The starting design is an 88-residue minibinder that lays two helices against a mostly helical face of its target, a carrier domain-containing protein from Actinomycetes. Every structure and every effect on binding described here is computed, not measured.

Target sequence: MGTMTDDIGELMSVVAHTMGDVLLRAPLAPTEDFFDCGGDSMRAVEVLSRLIERYEPVGEEAVERLRSELLTVIFDDASPAALASVIVDHSGIEVET

Starting design: SGYREKARLFVIALEILIKKKKADTAIAVLKWFVRFLIESAGDASEEAREEYKRKFFGLLADVVRVFGDKGKKAEKEIYRQIAEKGPL

Co-folded model of the target and the binder:
């Protein structure tokens, strides 16, 4: 059984690379804000679209919750760490304790 | 990623930002949404274009209603953009 730390670390790396790919630069650091790094709303939508496709949970209601939570967070904290935390909580990746 | 998924993300973002009364951010995202609709029109079915055109104008009306003079200014700028570069 994986730990939450291992899962979130892997997700942070995926998010950071996705953000870098969309911005045509190196991956963001875990706490770098996408908009501070030259991102805009159109590029942010592209990042989220890719992440949702990759981590799509089962069921339309679950996908809509993931969309809503990612969008809620990104306009407050657009860092790889913040988005990875949302994905852990809403994508069907379960951590048993 | 497809036209519908990206357009849906814009709609959800605007609903959140308007509810939270984040005027400057909501207006900025609305301007990006109209740009997306214009630039991506060739990628969409007629049904999808009509659906998201309706949702866009609904959100524009909400921005004008909620944000007063800032919303009215944004509306003028958006109609100019549509006139110059449209259609949606």
């Amino acid at each position: 059984m994986g730990t939450m730390t291992d899962d979130i670390g892997e997700l942070m790396s995926v998010v950071a690379h996705t953000m870098g790919d969309v911005l045509l630069r190196a991956p963001l650091a875990p706490t770098e804000d996408f908009f501070d790094c030259g991102g805009d709303s159109m590029r942010a939508v592209e990042v989220l679209s890719r992440l949702i496709e990759r981590y799509e949970p089962v069921g339309e209601e679950a996908v809509e919750r993931l969309r809503s939570e990612l969008l809620t967070v990104i306009f407050d904290d657009a860092s790889p760490a913040a988005l990875a935390s949302v994905i852990v909580d809403h994508s069907g990746i379960e951590v048993e304790t | 990623s497809g036209y519908r998924e990206k357009a849906r993300l814009f709609v959800i973002a605007l609903e959140i930002l308007i509810k939270k009364k984040k005027a400057d951010t909501a207006i900025a995202v609305l301007k990006w949404f109209v740009r997306f609709l214009i630039e991506s029109a060739g990628d969409a079915s007629e049904e999808a274009r009509e659906e998201y055109k309706r949702k866009f104008f609904g959100l524009l009306a909400d921005v004008v209603r909620v944000f007063g003079d800032k919303g009215k200014k944004a509306e003028k700028e958006i109609y100019r953009q549509i006139a110059e570069k449209g259609p949606l």

On binder helix 1, L9 nestles among target V45, L48, S49, I52, R67 and L71, while F10, I12 and A13 extend the nonpolar contact. Binder E5, K6 and R8 form salt bridges with target R67, E46 and E64, respectively. Target F75 meets A13 and L17 from helix 1 and T25 and V29 from helix 2. Further along helix 2, binder W32 and R35 rest against target M42. This design is the first lead, and each trial modifies whichever design currently leads.

## Trial 1: E5W/T25L

Q: How is E5W/T25L predicted to fare against the target, compared with the starting design?

A: Far worse. The substitutions remove binder E5's salt bridge to target R67 and enlarge the side chain that helix 2 presents to target F75. The variant has no reliable modelled placement, so its contacts are unknown, and neither substitution can be blamed alone.

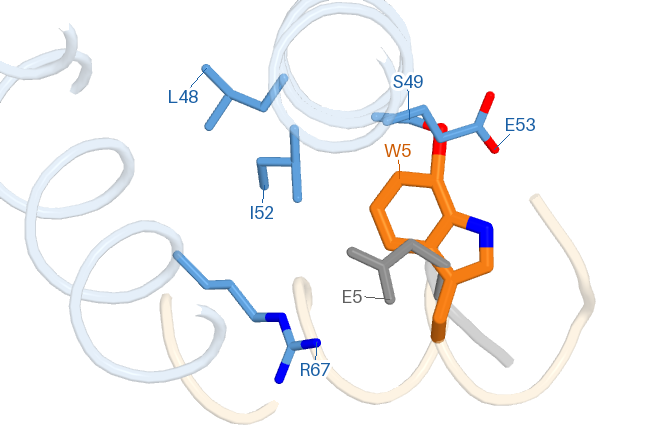
E5W, with the old side chain in gray, the new one in orange, and target L48, S49, I52, E53 and R67 in blue. Only one of the repeated predictions is pictured each time, with dashes for its possible hydrogen bonds; the text goes by what most predictions agree on, which may be fewer bonds.

## Trial 2: K22R

Q: Does K22R leave predicted binding unchanged?

A: No, predicted binding goes up. K22, in a binder loop, makes no lasting contact, whereas R22 forms a salt bridge with target D76 and a hydrogen bond to the backbone of target F75. Arginine's broad guanidinium group probably reaches both partners more easily than lysine's amine. This variant becomes the current lead.

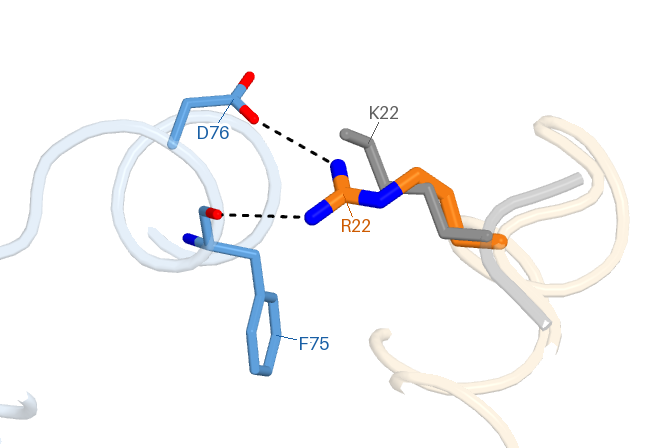
K22R beside target F75 and D76.

## Trial 3: A41K

Q: True or false: with A41K, the binder is no longer predicted to bind as well as the current lead.

A: True, it is predicted to bind less well. Neither alanine nor lysine at this helix 2 position touches the target consistently, so the contacts do not explain the loss. The binder keeps A41.

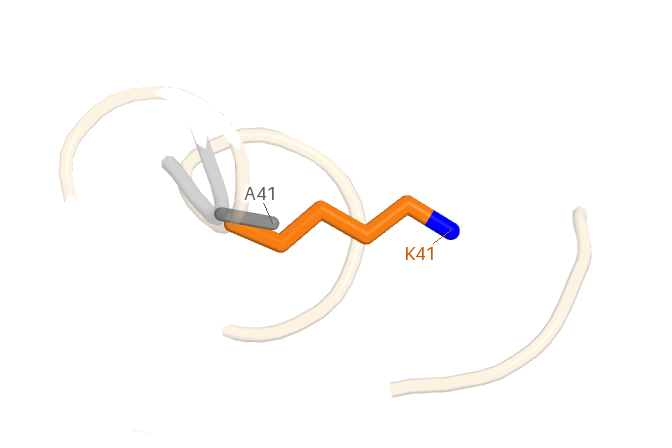
A41K, with no target residue close enough to be drawn.

## Trial 4: K6N

Q: Does K6N disrupt the binder's modelled association with the target?

A: Yes, modelled association is severely disrupted. On helix 1, K6 lies against target V45 and pairs with target E46. Short, neutral asparagine probably offers neither the reach nor the charge for this role, although the variant's position is too uncertain to show its contacts. K6 stays.

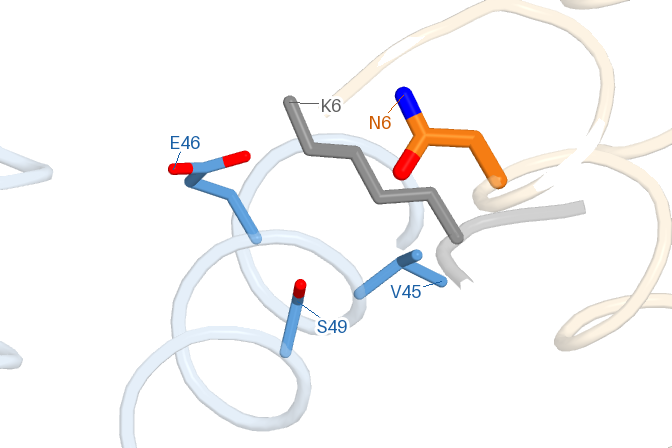
K6N with target V45, E46 and S49.

## Trial 5: E5Y

Q: With E5Y, would the binder be expected to hold the target more firmly?

A: No, the prediction is a far weaker hold. In the current lead, binder E5 sits against target S49 and pairs with target R67. With tyrosine, no dependable bound arrangement emerges. A bulky, uncharged ring may fit poorly in this polar spot, and E5 is retained.

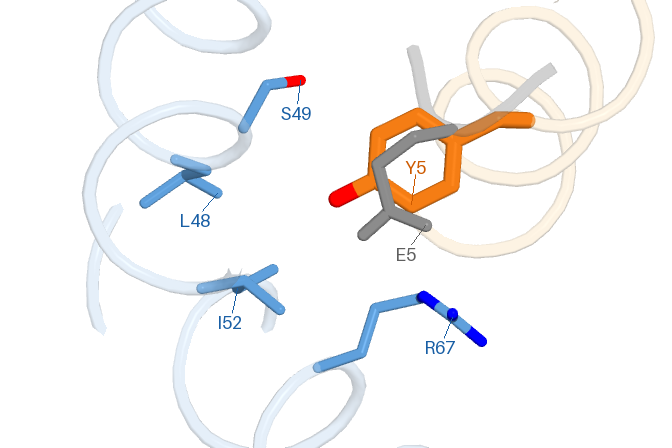
E5Y with target L48, S49, I52 and R67.

## Trial 6: E39R

Q: How does E39R compare with the current lead in predicted binding?

A: It fares far worse. Glutamate and arginine at this helix 2 position both merely graze target M42, leaving the drop unexplained by contacts. Reversing the charge might disturb the binder's own electrostatics. The substitution is dropped.

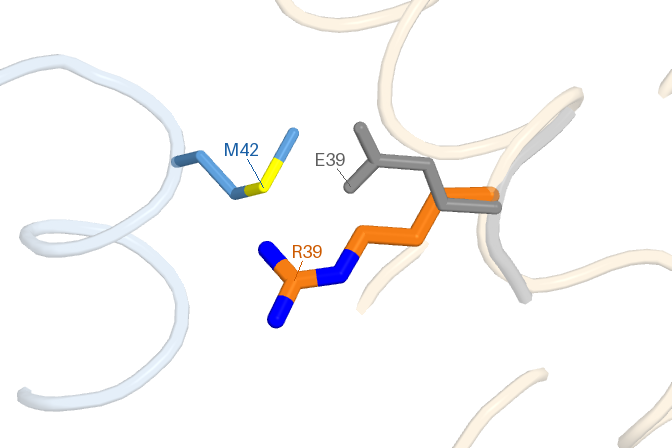
E39R near target M42.

## Trial 7: W32H

Q: Is computed binding the same after W32H?

A: No, computed binding improves. Binder W32 lies over target D40, S41 and M42. Histidine stays against D40 and M42 and adds a hydrogen bond to S41, while binder K6 gains contact with target S49. A smaller, more polar side chain seems to suit this site, where a target loop enters a helix. W32H joins K22R in the current lead.

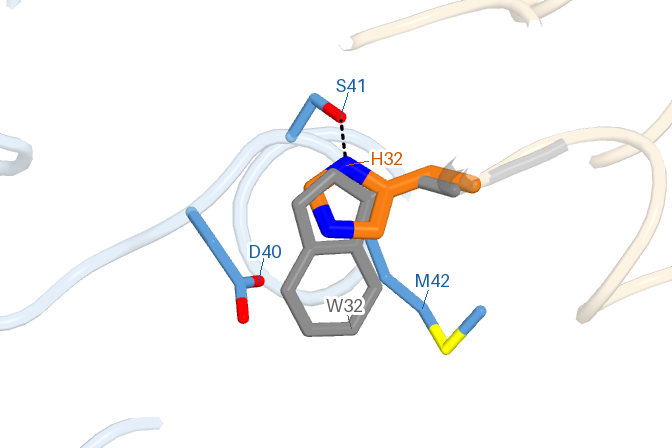
W32H with target D40, S41 and M42.

## Trial 8: A28Y

Q: True or false: with A28Y, predicted binding falls short of the current lead's.

A: True, and by a wide margin. A28 on helix 2 only brushes target S41. Tyrosine extends toward target F35, G39, D40 and S41 without settling against any of them. Binder I16 shifts from target L71 to S68, binder K6 leaves target S49, and binder H32 presses against target S41. The large ring may be nudging the binder out of position, and A28 is kept.

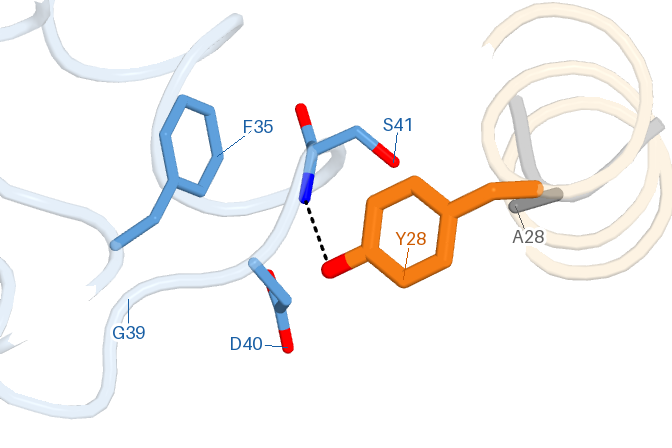
A28Y with target F35, G39, D40 and S41.

## Trial 9: F36W

Q: Is F36W predicted to disrupt association with the target?

A: Yes, predicted association suffers greatly. In the current lead, F36 on helix 2 rests against target M42, but tryptophan makes only glancing contact there. The larger ring apparently cannot reproduce phenylalanine's fit, even though both are aromatic. F36 remains.

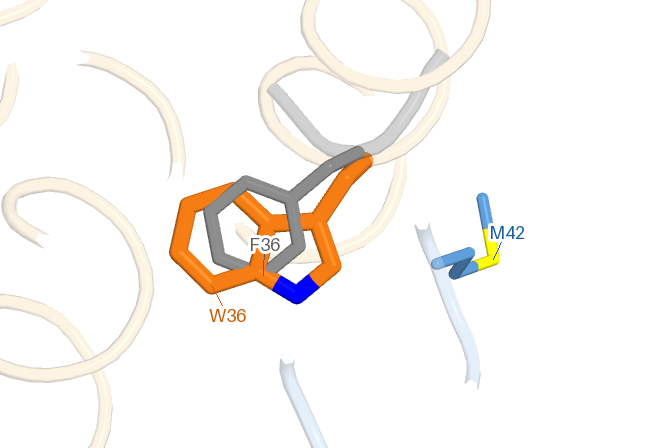
F36W beside target M42.

## Trial 10: E5K/L9F

Q: Would E5K/L9F give the binder a firmer predicted grip?

A: No, a much looser one is predicted, and the variant cannot be placed with confidence. Lysine brings a positive charge to where binder E5 pairs with target R67. Phenylalanine may crowd the pocket that binder L9 fills between target V45, L48, I52 and L71. Either or both could be responsible, and neither is carried forward.

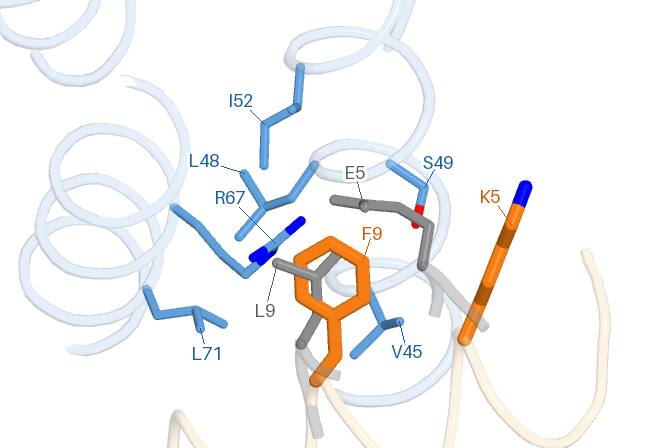
E5K/L9F with target V45, L48, S49, I52, R67 and L71.

## Trial 11: E5D/R22K

Q: How does E5D/R22K fare in the predictions, relative to the current lead?

A: About equally. Binder D5 keeps the salt bridge to target R67 but loses contact with target S49. Binder K22 only skims target F75 and D76, giving up arginine's bonds. Given trial 2, that reversal should cost something. Aspartate may compensate, though the contacts do not show how. The current lead keeps E5 and R22.

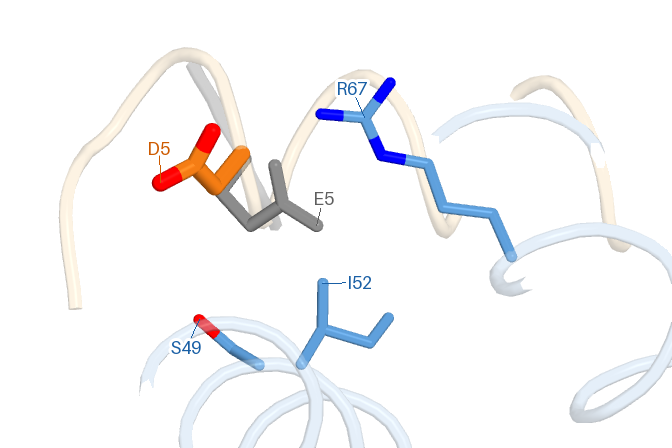
E5D with target S49, I52 and R67.

## Trial 12: I12L/H32D

Q: Does I12L/H32D leave modelled binding unchanged?

A: No, modelled binding rises. Binder L12 touches target R67, S68 and L71, just as isoleucine does. Binder D32 hydrogen-bonds to both the side chain and the backbone of target S41, a role aspartate often plays at the start of a helix. It sits near the like charge of target D40, but binder R35 gains a salt bridge to D40 that may offset the repulsion. Binder K6 and I16 lose contact with target S49 and L71, respectively. The separate effects of the substitutions are unknown, and both enter the current lead.

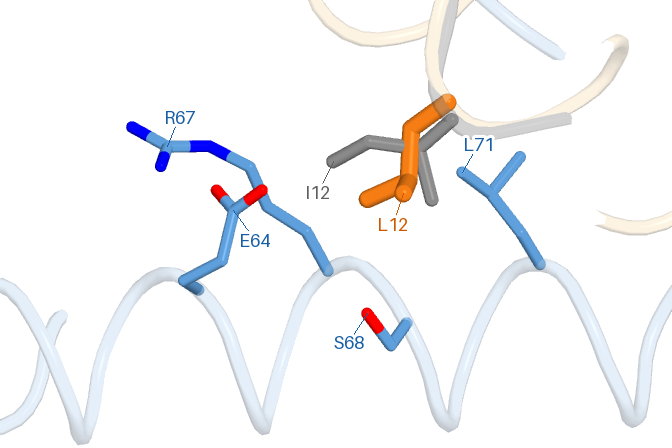
I12L with target E64, R67, S68 and L71.

## Trial 13: D32Y

Q: True or false: with D32Y, the binder is expected to bind less well than the current lead.

A: True, it is expected to bind far less well. Tyrosine covers target D40, S41 and M42, much as the original tryptophan does, without aspartate's hydrogen bonds. Binder R35 also loses its bridge to target D40, and binder F10 comes away from target M42. Together with trial 7, this suggests that compact hydrogen-bonding groups serve better here than large rings. D32 stays.

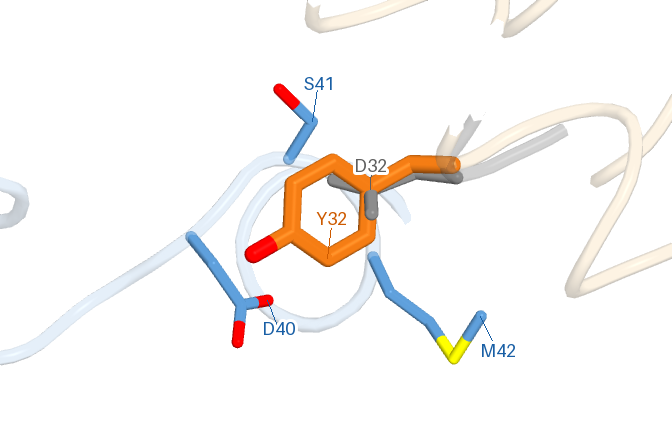
D32Y with target D40, S41 and M42.

## Trial 14: R8D

Q: Does R8D disrupt the computed association?

A: No, computed association is about the same. Binder R8 pairs with target E60 and E64 but also lies against the like-charged target R67. Aspartate makes no persistent contact, binder E5 loses its bridge to R67, and binder L9 parts from target L71. Relief of repulsion may balance these losses, or the salt bridges may contribute little. The current lead retains R8.

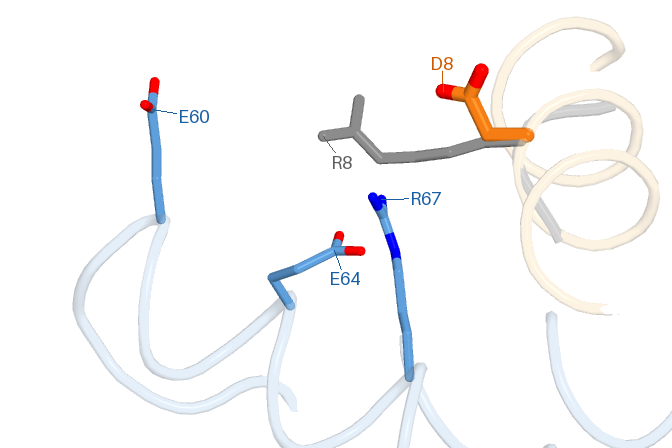
R8D with target E60, E64 and R67.

## Trial 15: I16T

Q: With I16T, is the binder predicted to hold on more firmly?

A: No, it is predicted to hold less firmly. I16 on helix 1 lightly touches target S68, L71 and T72. Threonine brushes only T72, and binder L12 loses contact with target S68. A larger nonpolar side chain may support the neighboring packing even when its own contacts are light. I16 is kept.

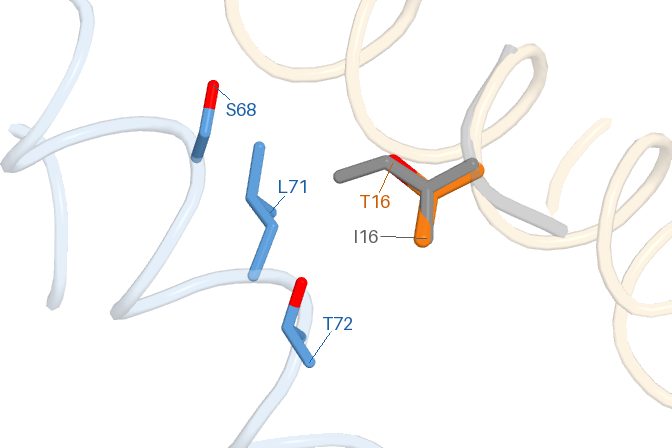
I16T with target S68, L71 and T72.

## Trial 16: S1F/L17G

Q: Briefly, how is S1F/L17G predicted to fare compared with the current lead?

A: Far worse. At the binder's N-terminus, phenylalanine trades serine's hydrogen bond to target S49 for contact with target E53. On helix 1, glycine removes the side chain that leans on target F75, and binder A13 and V29 lose F75 too. Binder I16 moves against target L71 and F75, while binder L12 leaves target S68. Glycine may both open the pocket around F75 and loosen the helix, but its effect cannot be separated from that of S1F. Neither is kept.

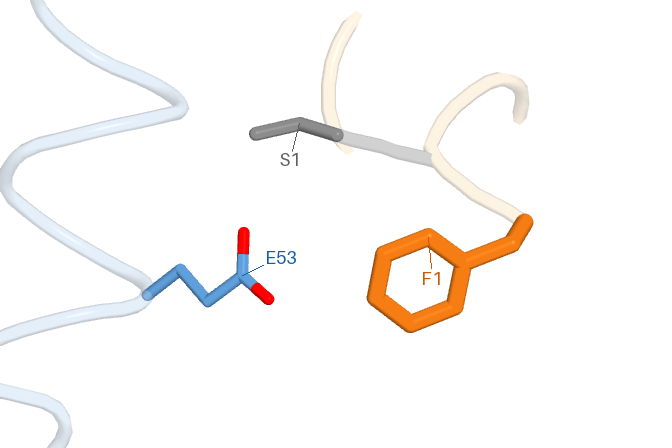
S1F near target E53, with the old binder laid onto the new pose.

## The best design

The best design is the lead from trial 12, which differs from the start by I12L/K22R/W32D. It is predicted to bind far better than the starting design, and its interface is modelled with confidence.

Final sequence: SGYREKARLFVLALEILIKKKRADTAIAVLKDFVRFLIESAGDASEEAREEYKRKFFGLLADVVRVFGDKGKKAEKEIYRQIAEKGPL

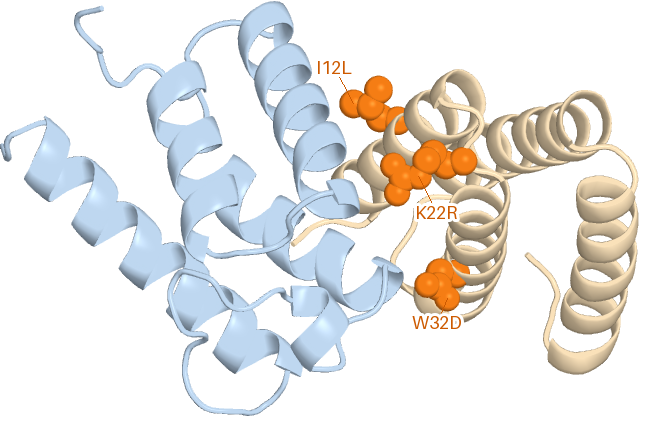
The whole final complex, with the target in pale blue, the binder in pale orange and the I12L/K22R/W32D side chains as orange spheres.

## What this target wants

The predictions favor a nonpolar center bordered by well-placed polar groups. Binder L9, L12 and A13 cover the target surface around V45 and L71, with isoleucine preferred to threonine at nearby binder position 16. Binder A13, L17, T25 and V29 surround target F75, and binder F10 and F36 meet target M42.

At the borders, the predictions favor lysine at binder position 6 for target E46, arginine at 22 for target D76 and the F75 backbone, and a compact hydrogen-bonding residue at 32 for target S41. Histidine helps there on its own, and aspartate does better in combination with L12. Binder position 5 appears to suit an acidic side chain, while position 8 tolerates charge reversal.

The predictions argue against larger aromatic side chains at binder positions 5, 28, 32 and 36, and against asparagine at 6. They also disfavor E39R and A41K, for reasons the contacts leave open. S1F, L9F, L17G and T25L appear only in unfavorable pairs, so they call for caution, although their individual effects are unknown.